# Refining a nanobody against mouse N-myc-interactor

The target is the NID domain of mouse N-myc-interactor, and the binder is a nanobody. All structures and binding effects described here are computed predictions, not measurements.

Target sequence: RSAVITFVETGVVDKILKKKTYPLYMNQKCHSVAVSPCIERCLEKYQVFSAVSKKTVLLTGLEGIPVDEETGEDLLNIHFQRKNNGGGEVEV

Starting nanobody: QLQLVESGGGLVQAGGSMRLSCAASGTDIPSLMGWHRQAPGKQRELVAKIYGDNILYDDSVKGRFTISRDNTKNTVYLQMNSLKVEDTAVYYCAAIFTSGNGERYWGQGTQVTVSS

Folding the sequences together gives this model.
Amino acid sequence: RSAVITFVETGVVDKILKKKTYPLYMNQKCHSVAVSPCIERCLEKYQVFSAVSKKTVLLTGLEGIPVDEETGEDLLNIHFQRKNNGGGEVEV
Amino acid sequence: QLQLVESGGGLVQAGGSMRLSCAASGTDIPSLMGWHRQAPGKQRELVAKIYGDNILYDDSVKGRFTISRDNTKNTVYLQMNSLKVEDTAVYYCAAIFTSGNGERYWGQGTQVTVSS
């Protein structure tokens, strides 16, 4: 199971990707969430190119999280908005 | 002990307006507050939520409903305008407190009935 988070500012992704995993606390347990670059498909002159997103990261390792999908998404968004985690304002 | 207390529901004619309130008890400030609703025979669905500077609305209520929050009172509001019969549901307040365990808490719900 995976999710994506898109940030308002482009510099946030670079800071987030300095670490490969982040601790996420849910129901009194620490879950390790993996982060990686998000690949976007781009169209230019009728050709499709793949590029590393400047605003979006890919989150993986979500299979064992013991909450419903909506709650899990809310917790991830709250977590990565915090500047002390390297994050910043998240696009909705 | 944390509690969410909804108020403001009731009966309203289609095209009318109504404002819901939900106050969170306790000293902790929620990281997220929001509203869900459940119509008879349907699953509970998101209506609106607010966390940090972000606000998200379900598409069915965009332009008609407005969520707002008063952090000094730990209270979230839902202003509902241009109400339709299909807005009839039990409306539930929700909150997430990341200072605790990241749990989502629910209020008891308040009935909103829109008559034609």

Numbering is sequential along each chain. The target site centres on a helix bearing acidic Glu70 and Asp74 and hydrophobic Leu75 and Ile78. Nearby lie Arg82 and the stretches Tyr25 to Asn27 and Glu89 to Val92.

Each round makes replacements in the template, the best nanobody so far.

## Round 1: Position 51

In CDR2, Tyr51 rests against target Asn77 and Gln81. How would leucine in place of Tyr51 change the interaction?

Result: It likely wouldn't change predicted binding, and the template stays. Leucine keeps those partners and adds target Ile78, so the aromatic ring seems dispensable.

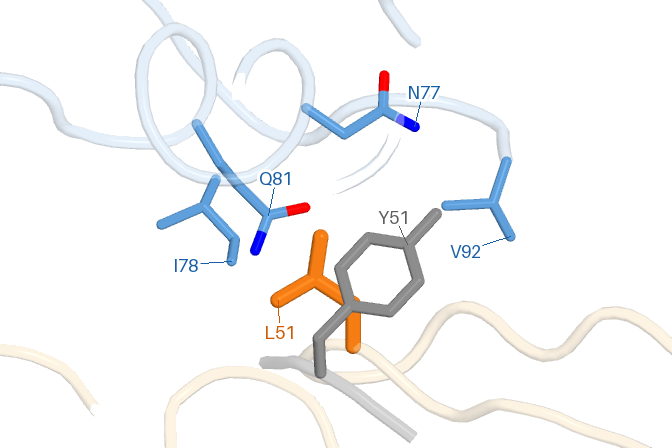
Leucine (orange) replaces Tyr51 (gray) beside target Asn77, Ile78, Gln81 and Val92 (blue). These views use one predicted model apiece and draw its polar contacts as dashes; the text follows the consensus of the predictions, so the two can differ.

## Round 2: Positions 51, 56, 99 and 103

Leucine again replaces Tyr51, now with arginine in place of Leu56 and glycines in place of CDR3's Ser99 and Glu103. Leu56 and Ser99 lack steady contacts, while Glu103 grazes target Asn27. How does this look for binding?

Result: Mildly promising: predicted binding improves slightly, and this becomes the template. Leu51 and Arg56 both reach target Val92, while the glycines make little or no contact. Covering that valine may help, but no replacement can be credited alone.

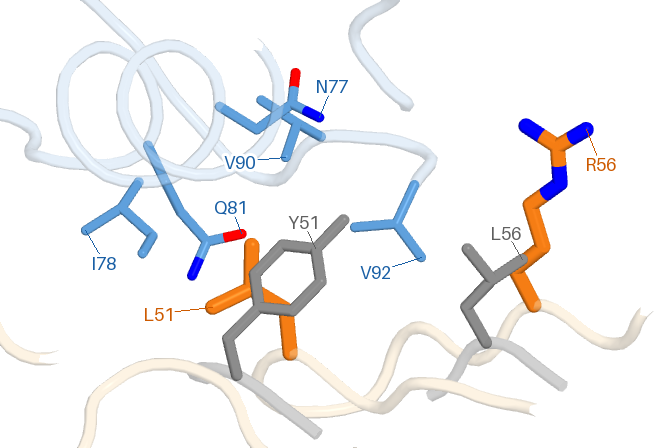
Leucine replaces Tyr51 and arginine replaces Leu56, near target Ile78, Gln81 and Val92.

## Round 3: Position 98

In CDR3, Thr98 touches target Ile78 and hydrogen-bonds to Arg82. Could aspartate in place of Thr98 boost affinity?

Result: Yes, a slight boost is predicted, and aspartate is kept. It still touches Ile78 and forms a salt bridge with Arg82, so pairing opposite charges probably explains the gain.

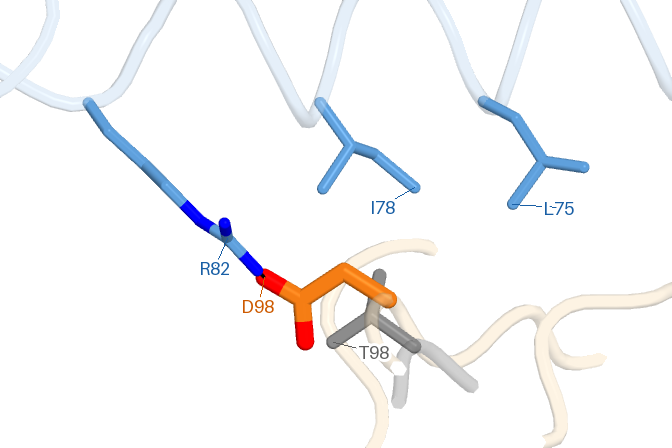
Aspartate replaces Thr98 beside target Ile78 and Arg82.

## Round 4: Position 96

Ile96 of CDR3 sits against target Asp74, Leu75 and Ile78. Does phenylalanine in place of Ile96 weaken the interaction?

Result: Yes, the modelled interaction weakens, so the template stands. The ring additionally reaches target Met26 and Thr71, but binder Leu51 and Arg56 leave target Val92. Its bulk may shift how the nanobody sits.

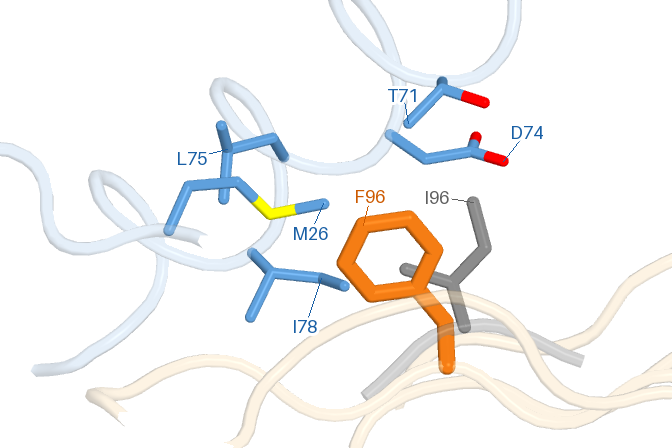
Phenylalanine replaces Ile96 among target Met26, Thr71, Asp74, Leu75 and Ile78.

## Round 5: Positions 31, 54 and 102

Ser31 of CDR1 touches target Ile78, Asn54 of CDR2 hydrogen-bonds to target Glu89 and the Val90 backbone, and Gly102 of CDR3 skims target Met26, Asn27 and Leu75. True or false: alanines in place of Ser31 and Gly102, with serine in place of Asn54, would cost some binding.

Result: False; predicted binding improves, and all three are kept. Ala31 stays on Ile78, Ser54 hydrogen-bonds to the target backbone at Val90 and Val92, and Ala102 meets Met26 while making a backbone hydrogen bond to Asn27. These small residues plausibly fit closely, though their separate contributions are unknown.

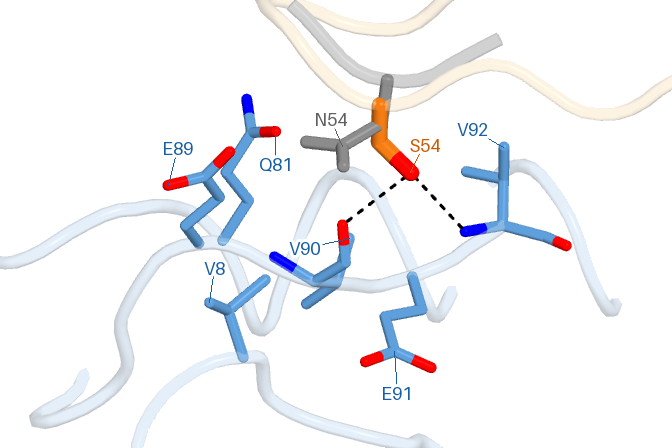
Serine replaces Asn54 beside target Glu89, Val90 and Val92.

## Round 6: Positions 54, 96, 97 and 100

Asparagine returns in place of Ser54, valines replace Ile96 and Phe97, and tyrosine replaces Gly100. Ser54 holds the target backbone and Ile96 the helix, while Phe97 and Gly100 only brush target Leu75 and Asn27, respectively. Can this set be regarded as beneficial?

Result: No, it is predicted to be detrimental and is dropped. The valines keep the old contacts and Tyr100 hydrogen-bonds to target Gln28. Asn54 trades the bond to target Val92 for one to Glu89, and Ala102 loses its bond to target Asn27. Those losses may matter, but the cause is not isolated.

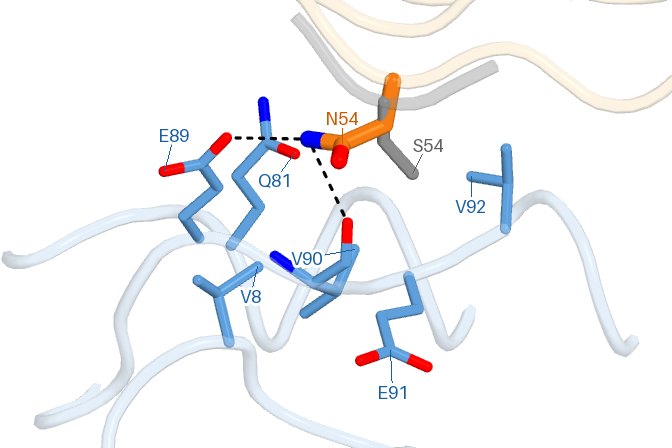
Asparagine replaces Ser54 beside target Glu89, Val90 and Val92.

## Round 7: Position 100

Gly100 of CDR3 hardly reaches target Asn27. How would leucine in place of Gly100 change the interaction?

Result: Little change is predicted, and glycine stays. Leucine finds no steady partner, suggesting that it points away from the target.

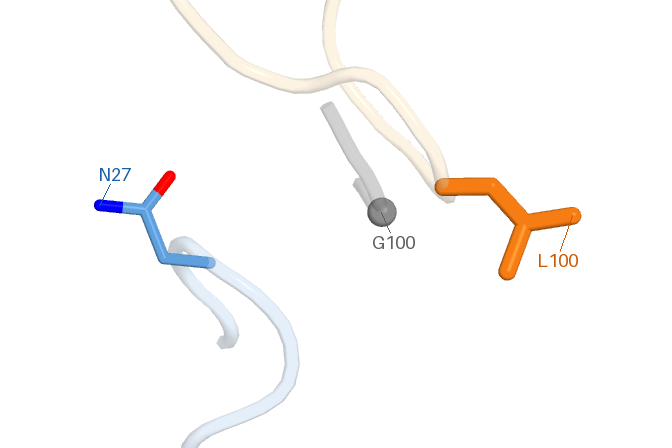
Leucine replaces Gly100 near target Asn27.

## Round 8: Positions 51, 54 and 99

Leu51 nestles among target Asn77, Ile78, Gln81 and Val92, Ser54 bonds to the target backbone, and Gly99 grazes target Asn27. How does binding look with histidine in place of Leu51, leucine in place of Ser54 and tyrosine in place of Gly99?

Result: Poor; predicted binding deteriorates sharply, and none is kept. His51 hydrogen-bonds to Gln81 but leaves Asn77 and Val92, Leu54 lies against target Glu89 without the backbone bonds, and Tyr99 only brushes target Arg82. A loosened grip around Val92 is a plausible cause.

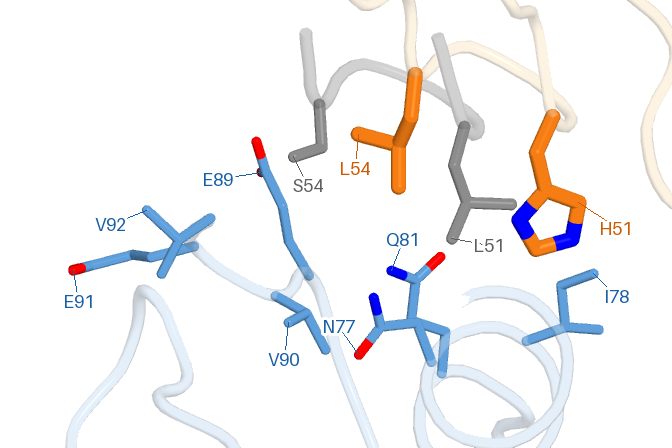
Histidine replaces Leu51 and leucine replaces Ser54, near target Gln81, Glu89 and Val92.

## Round 9: Position 100

Gly100 still makes only faint contact with target Asn27. Could tyrosine in place of Gly100, on its own, boost affinity?

Result: No, computed binding stays about level, and glycine remains. Tyr100 hydrogen-bonds to target Gln28 and the Asn27 backbone, but binder Ala102 loses its bond to Asn27. The gains and losses may cancel.

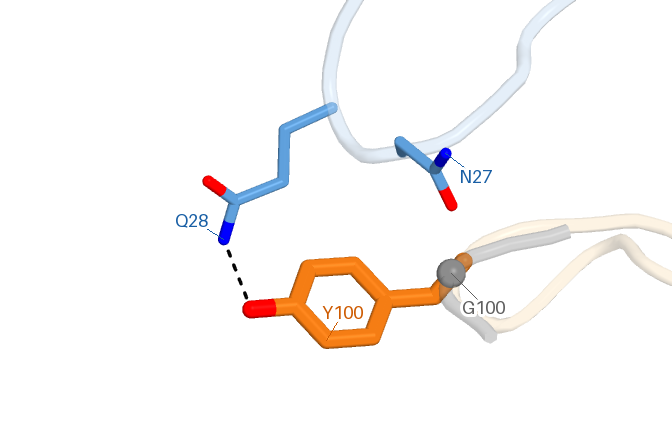
Tyrosine replaces Gly100 beside target Asn27 and Gln28.

## Round 10: Positions 32, 56 and 102

Leu32 of CDR1 touches target Asp74, Arg56 touches target Val92, and Ala102 engages target Met26 and Asn27. Does the interaction weaken with phenylalanine in place of Leu32, isoleucine in place of Arg56 and histidine in place of Ala102?

Result: Yes, it is predicted to weaken greatly, so the template stands. Phe32 and Ile56 keep the old partners, but His102 merely grazes target Gln28, and binder Leu51 slips off Val92. Added bulk at 32 or 102 may be responsible.

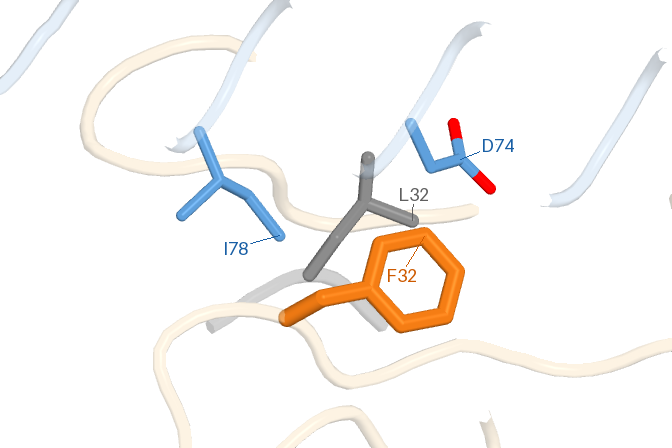
Phenylalanine replaces Leu32 beside target Asp74 and Ile78.

## Round 11: Position 32

Leu32 lies against the target's negatively charged Asp74. True or false: lysine in place of Leu32 would cost some binding.

Result: True, much of the predicted binding is lost, and leucine stays. Lysine forms a salt bridge with Asp74 and reaches target Ile78 and Val92, so its own contacts don't explain the loss. Burying another positive charge where binder Lys49 and Arg104 already pair with Asp74 may be costly. Binder Ser54 also loses its bond to Val92.

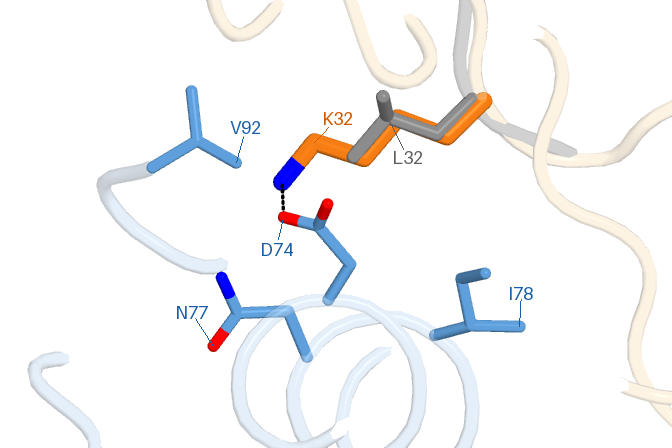
Lysine replaces Leu32 among target Asp74, Ile78 and Val92.

## Round 12: Positions 51, 100 and 102

Leu51 spans the target helix and Val92, Gly100 skims target Asn27, and Ala102 rests on target Met26. Is it beneficial to put glutamate in place of Leu51, asparagine in place of Gly100 and leucine in place of Ala102?

Result: No, the set is highly detrimental to modelled binding and is discarded. Glu51 only hydrogen-bonds to target Gln81, Asn100 grazes target Tyr25, and Leu102 shifts to target Leu24, Tyr25 and Leu75. A charge at 51 probably suits the hydrophobic Ile78 and Val92 poorly, though the other replacements may contribute.

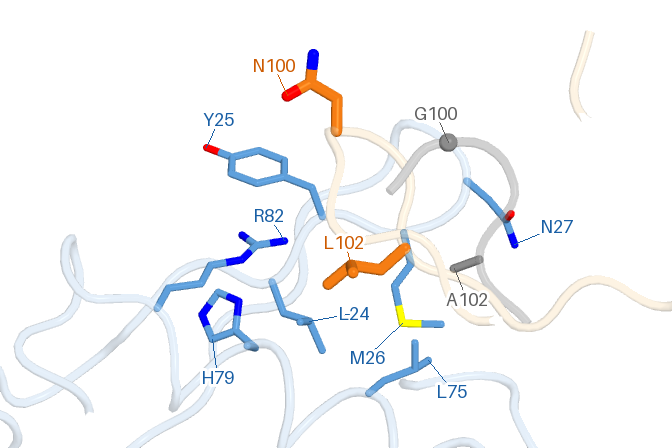
Leucine replaces Ala102 and asparagine replaces Gly100, near target Leu24, Tyr25 and Leu75.

## Round 13: Position 102

Ala102 touches target Met26 and makes a backbone hydrogen bond to Asn27. How would serine in place of Ala102 change the interaction?

Result: It is expected to make little difference, and alanine stays. Serine also touches Met26 and hydrogen-bonds to Asn27, suggesting that either small side chain fits.

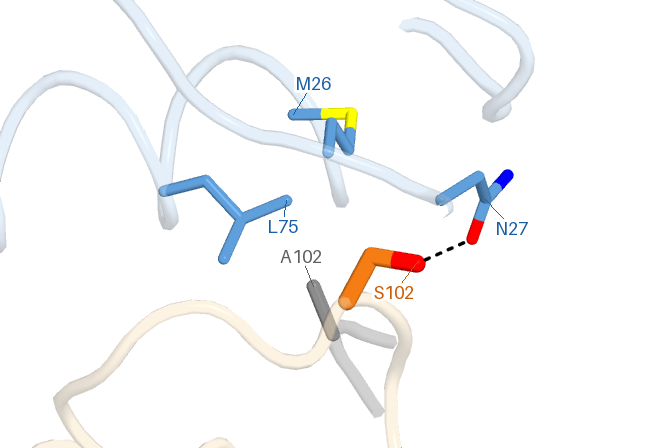
Serine replaces Ala102 beside target Met26 and Asn27.

## Round 14: Positions 56, 101 and 104

Methionine goes in place of Arg56, glutamine in place of Asn101 and proline in place of Arg104. Arg56 touches target Val92 and Asn101 brushes target Asn27. Arg104, in CDR3, forms salt bridges with target Glu70 and Asp74 and hydrogen-bonds to Thr71. How does this look for binding?

Result: Somewhat poor; predicted binding slips slightly, and the template is unchanged. Met56 keeps Val92, Gln101 grazes target Gln28, and Pro104 touches only Thr71. Losing the salt bridges probably hurts, although the combined penalty is small.

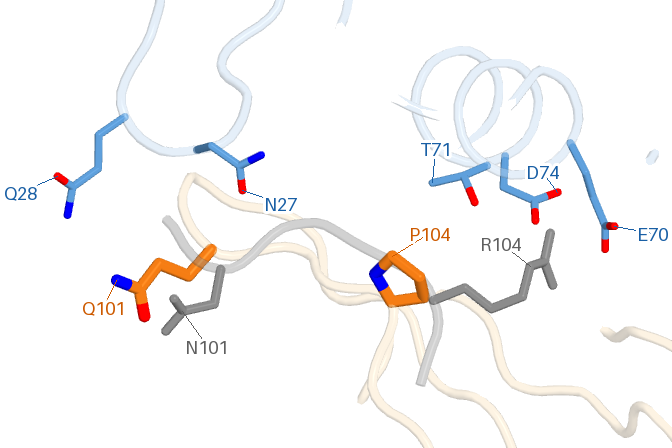
Proline replaces Arg104 and glutamine replaces Asn101, near target Gln28, Glu70, Thr71 and Asp74.

## Round 15: Position 96

Ile96 still presses on target Asp74, Leu75 and Ile78. Could valine in place of Ile96, on its own, boost affinity?

Result: Yes, predicted binding rises, and valine enters the template. It keeps the same partners, while binder Leu32 gains contact with Ile78. Since phenylalanine does worse here, a smaller side chain may let the helix settle closer. Round 6's loss therefore probably comes from its other replacements or their combination.

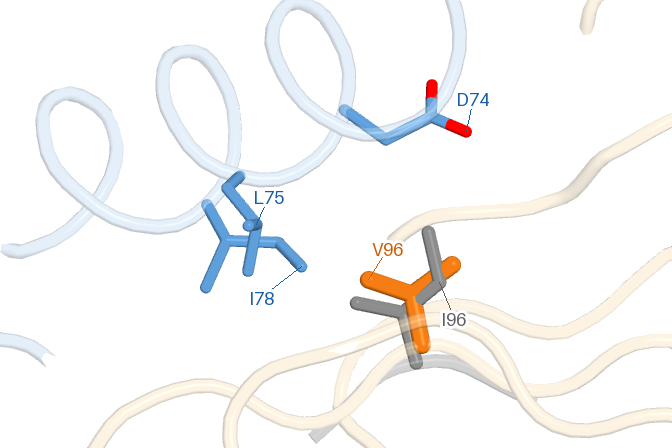
Valine replaces Ile96 against target Asp74, Leu75 and Ile78.

## Round 16: Position 54

Ser54 hydrogen-bonds to the target backbone at Val90 and Val92. Does tyrosine in place of Ser54 weaken the interaction?

Result: Yes, the computed interaction weakens severely, and serine stays. Tyrosine lies against target Gln81, Val90 and Glu91 without those bonds, and binder Leu51 loses target Asn77 and Val92. The ring seems too large to put its hydroxyl where serine's sits.

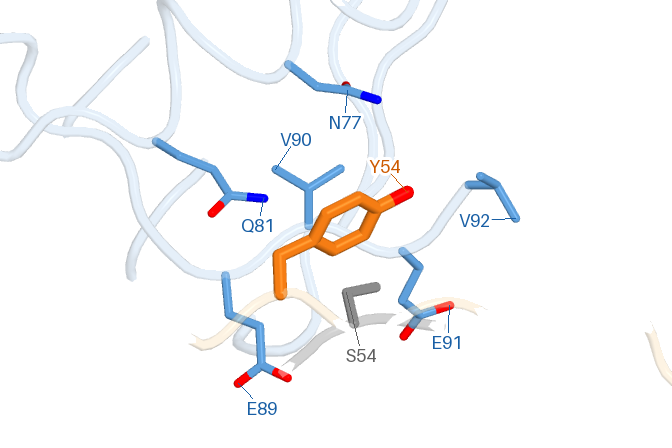
Tyrosine replaces Ser54 beside target Gln81, Val90, Glu91 and Val92.

## Round 17: Position 101

Asn101 of CDR3 makes glancing contact with target Asn27. True or false: threonine in place of Asn101 would cost some binding.

Result: False; predicted binding is about the same, and the template stays. Threonine touches Asn27 just as lightly, suggesting a peripheral position.

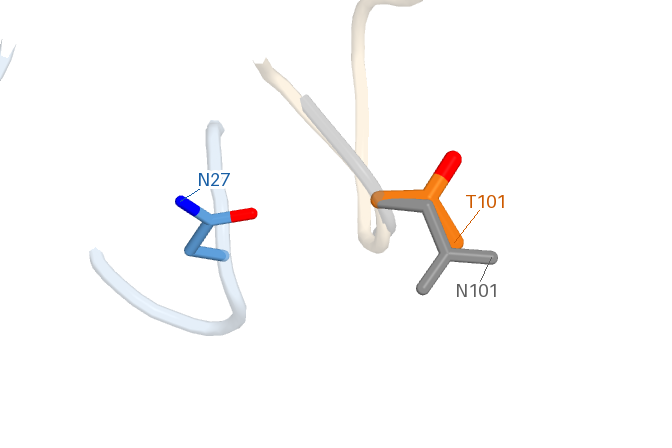
Threonine replaces Asn101 near target Asn27.

## What this target wants

The best design comes from round 15. It carries Ala31, Leu51, Ser54, Arg56, Val96, Asp98, Gly99, Ala102 and Gly103, and is predicted to bind far better than the start, with moderate confidence in the modelled interface.

Final nanobody: QLQLVESGGGLVQAGGSMRLSCAASGTDIPALMGWHRQAPGKQRELVAKILGDSIRYDDSVKGRFTISRDNTKNTVYLQMNSLKVEDTAVYYCAAVFDGGNAGRYWGQGTQVTVSS

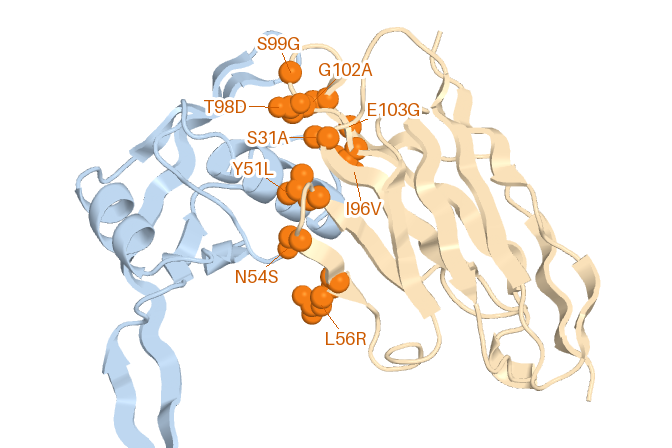
The final complex shows the target in pale blue, the binder in pale orange and side chains changed from the start as orange spheres.

The predictions favor modest aliphatic side chains against the target helix: leucine at binder positions 32 and 51, and valine at 96. Around them they favor complementary charges, with binder Asp98 facing target Arg82, and binder Lys49 and Arg104 facing target Asp74. On the flanks they favor small residues: serine at 54 to bond with the target backbone at Val90 and Val92, and alanine or serine at 102 beside target Met26. Binder positions 100 and 101 tolerate the single replacements tried but gain nothing from them.

The predictions argue against aromatic bulk at binder positions 54 and 96, lysine at 32 and, less certainly, histidine or glutamate at 51. At this site, a close fit appears to matter more than extra contacts.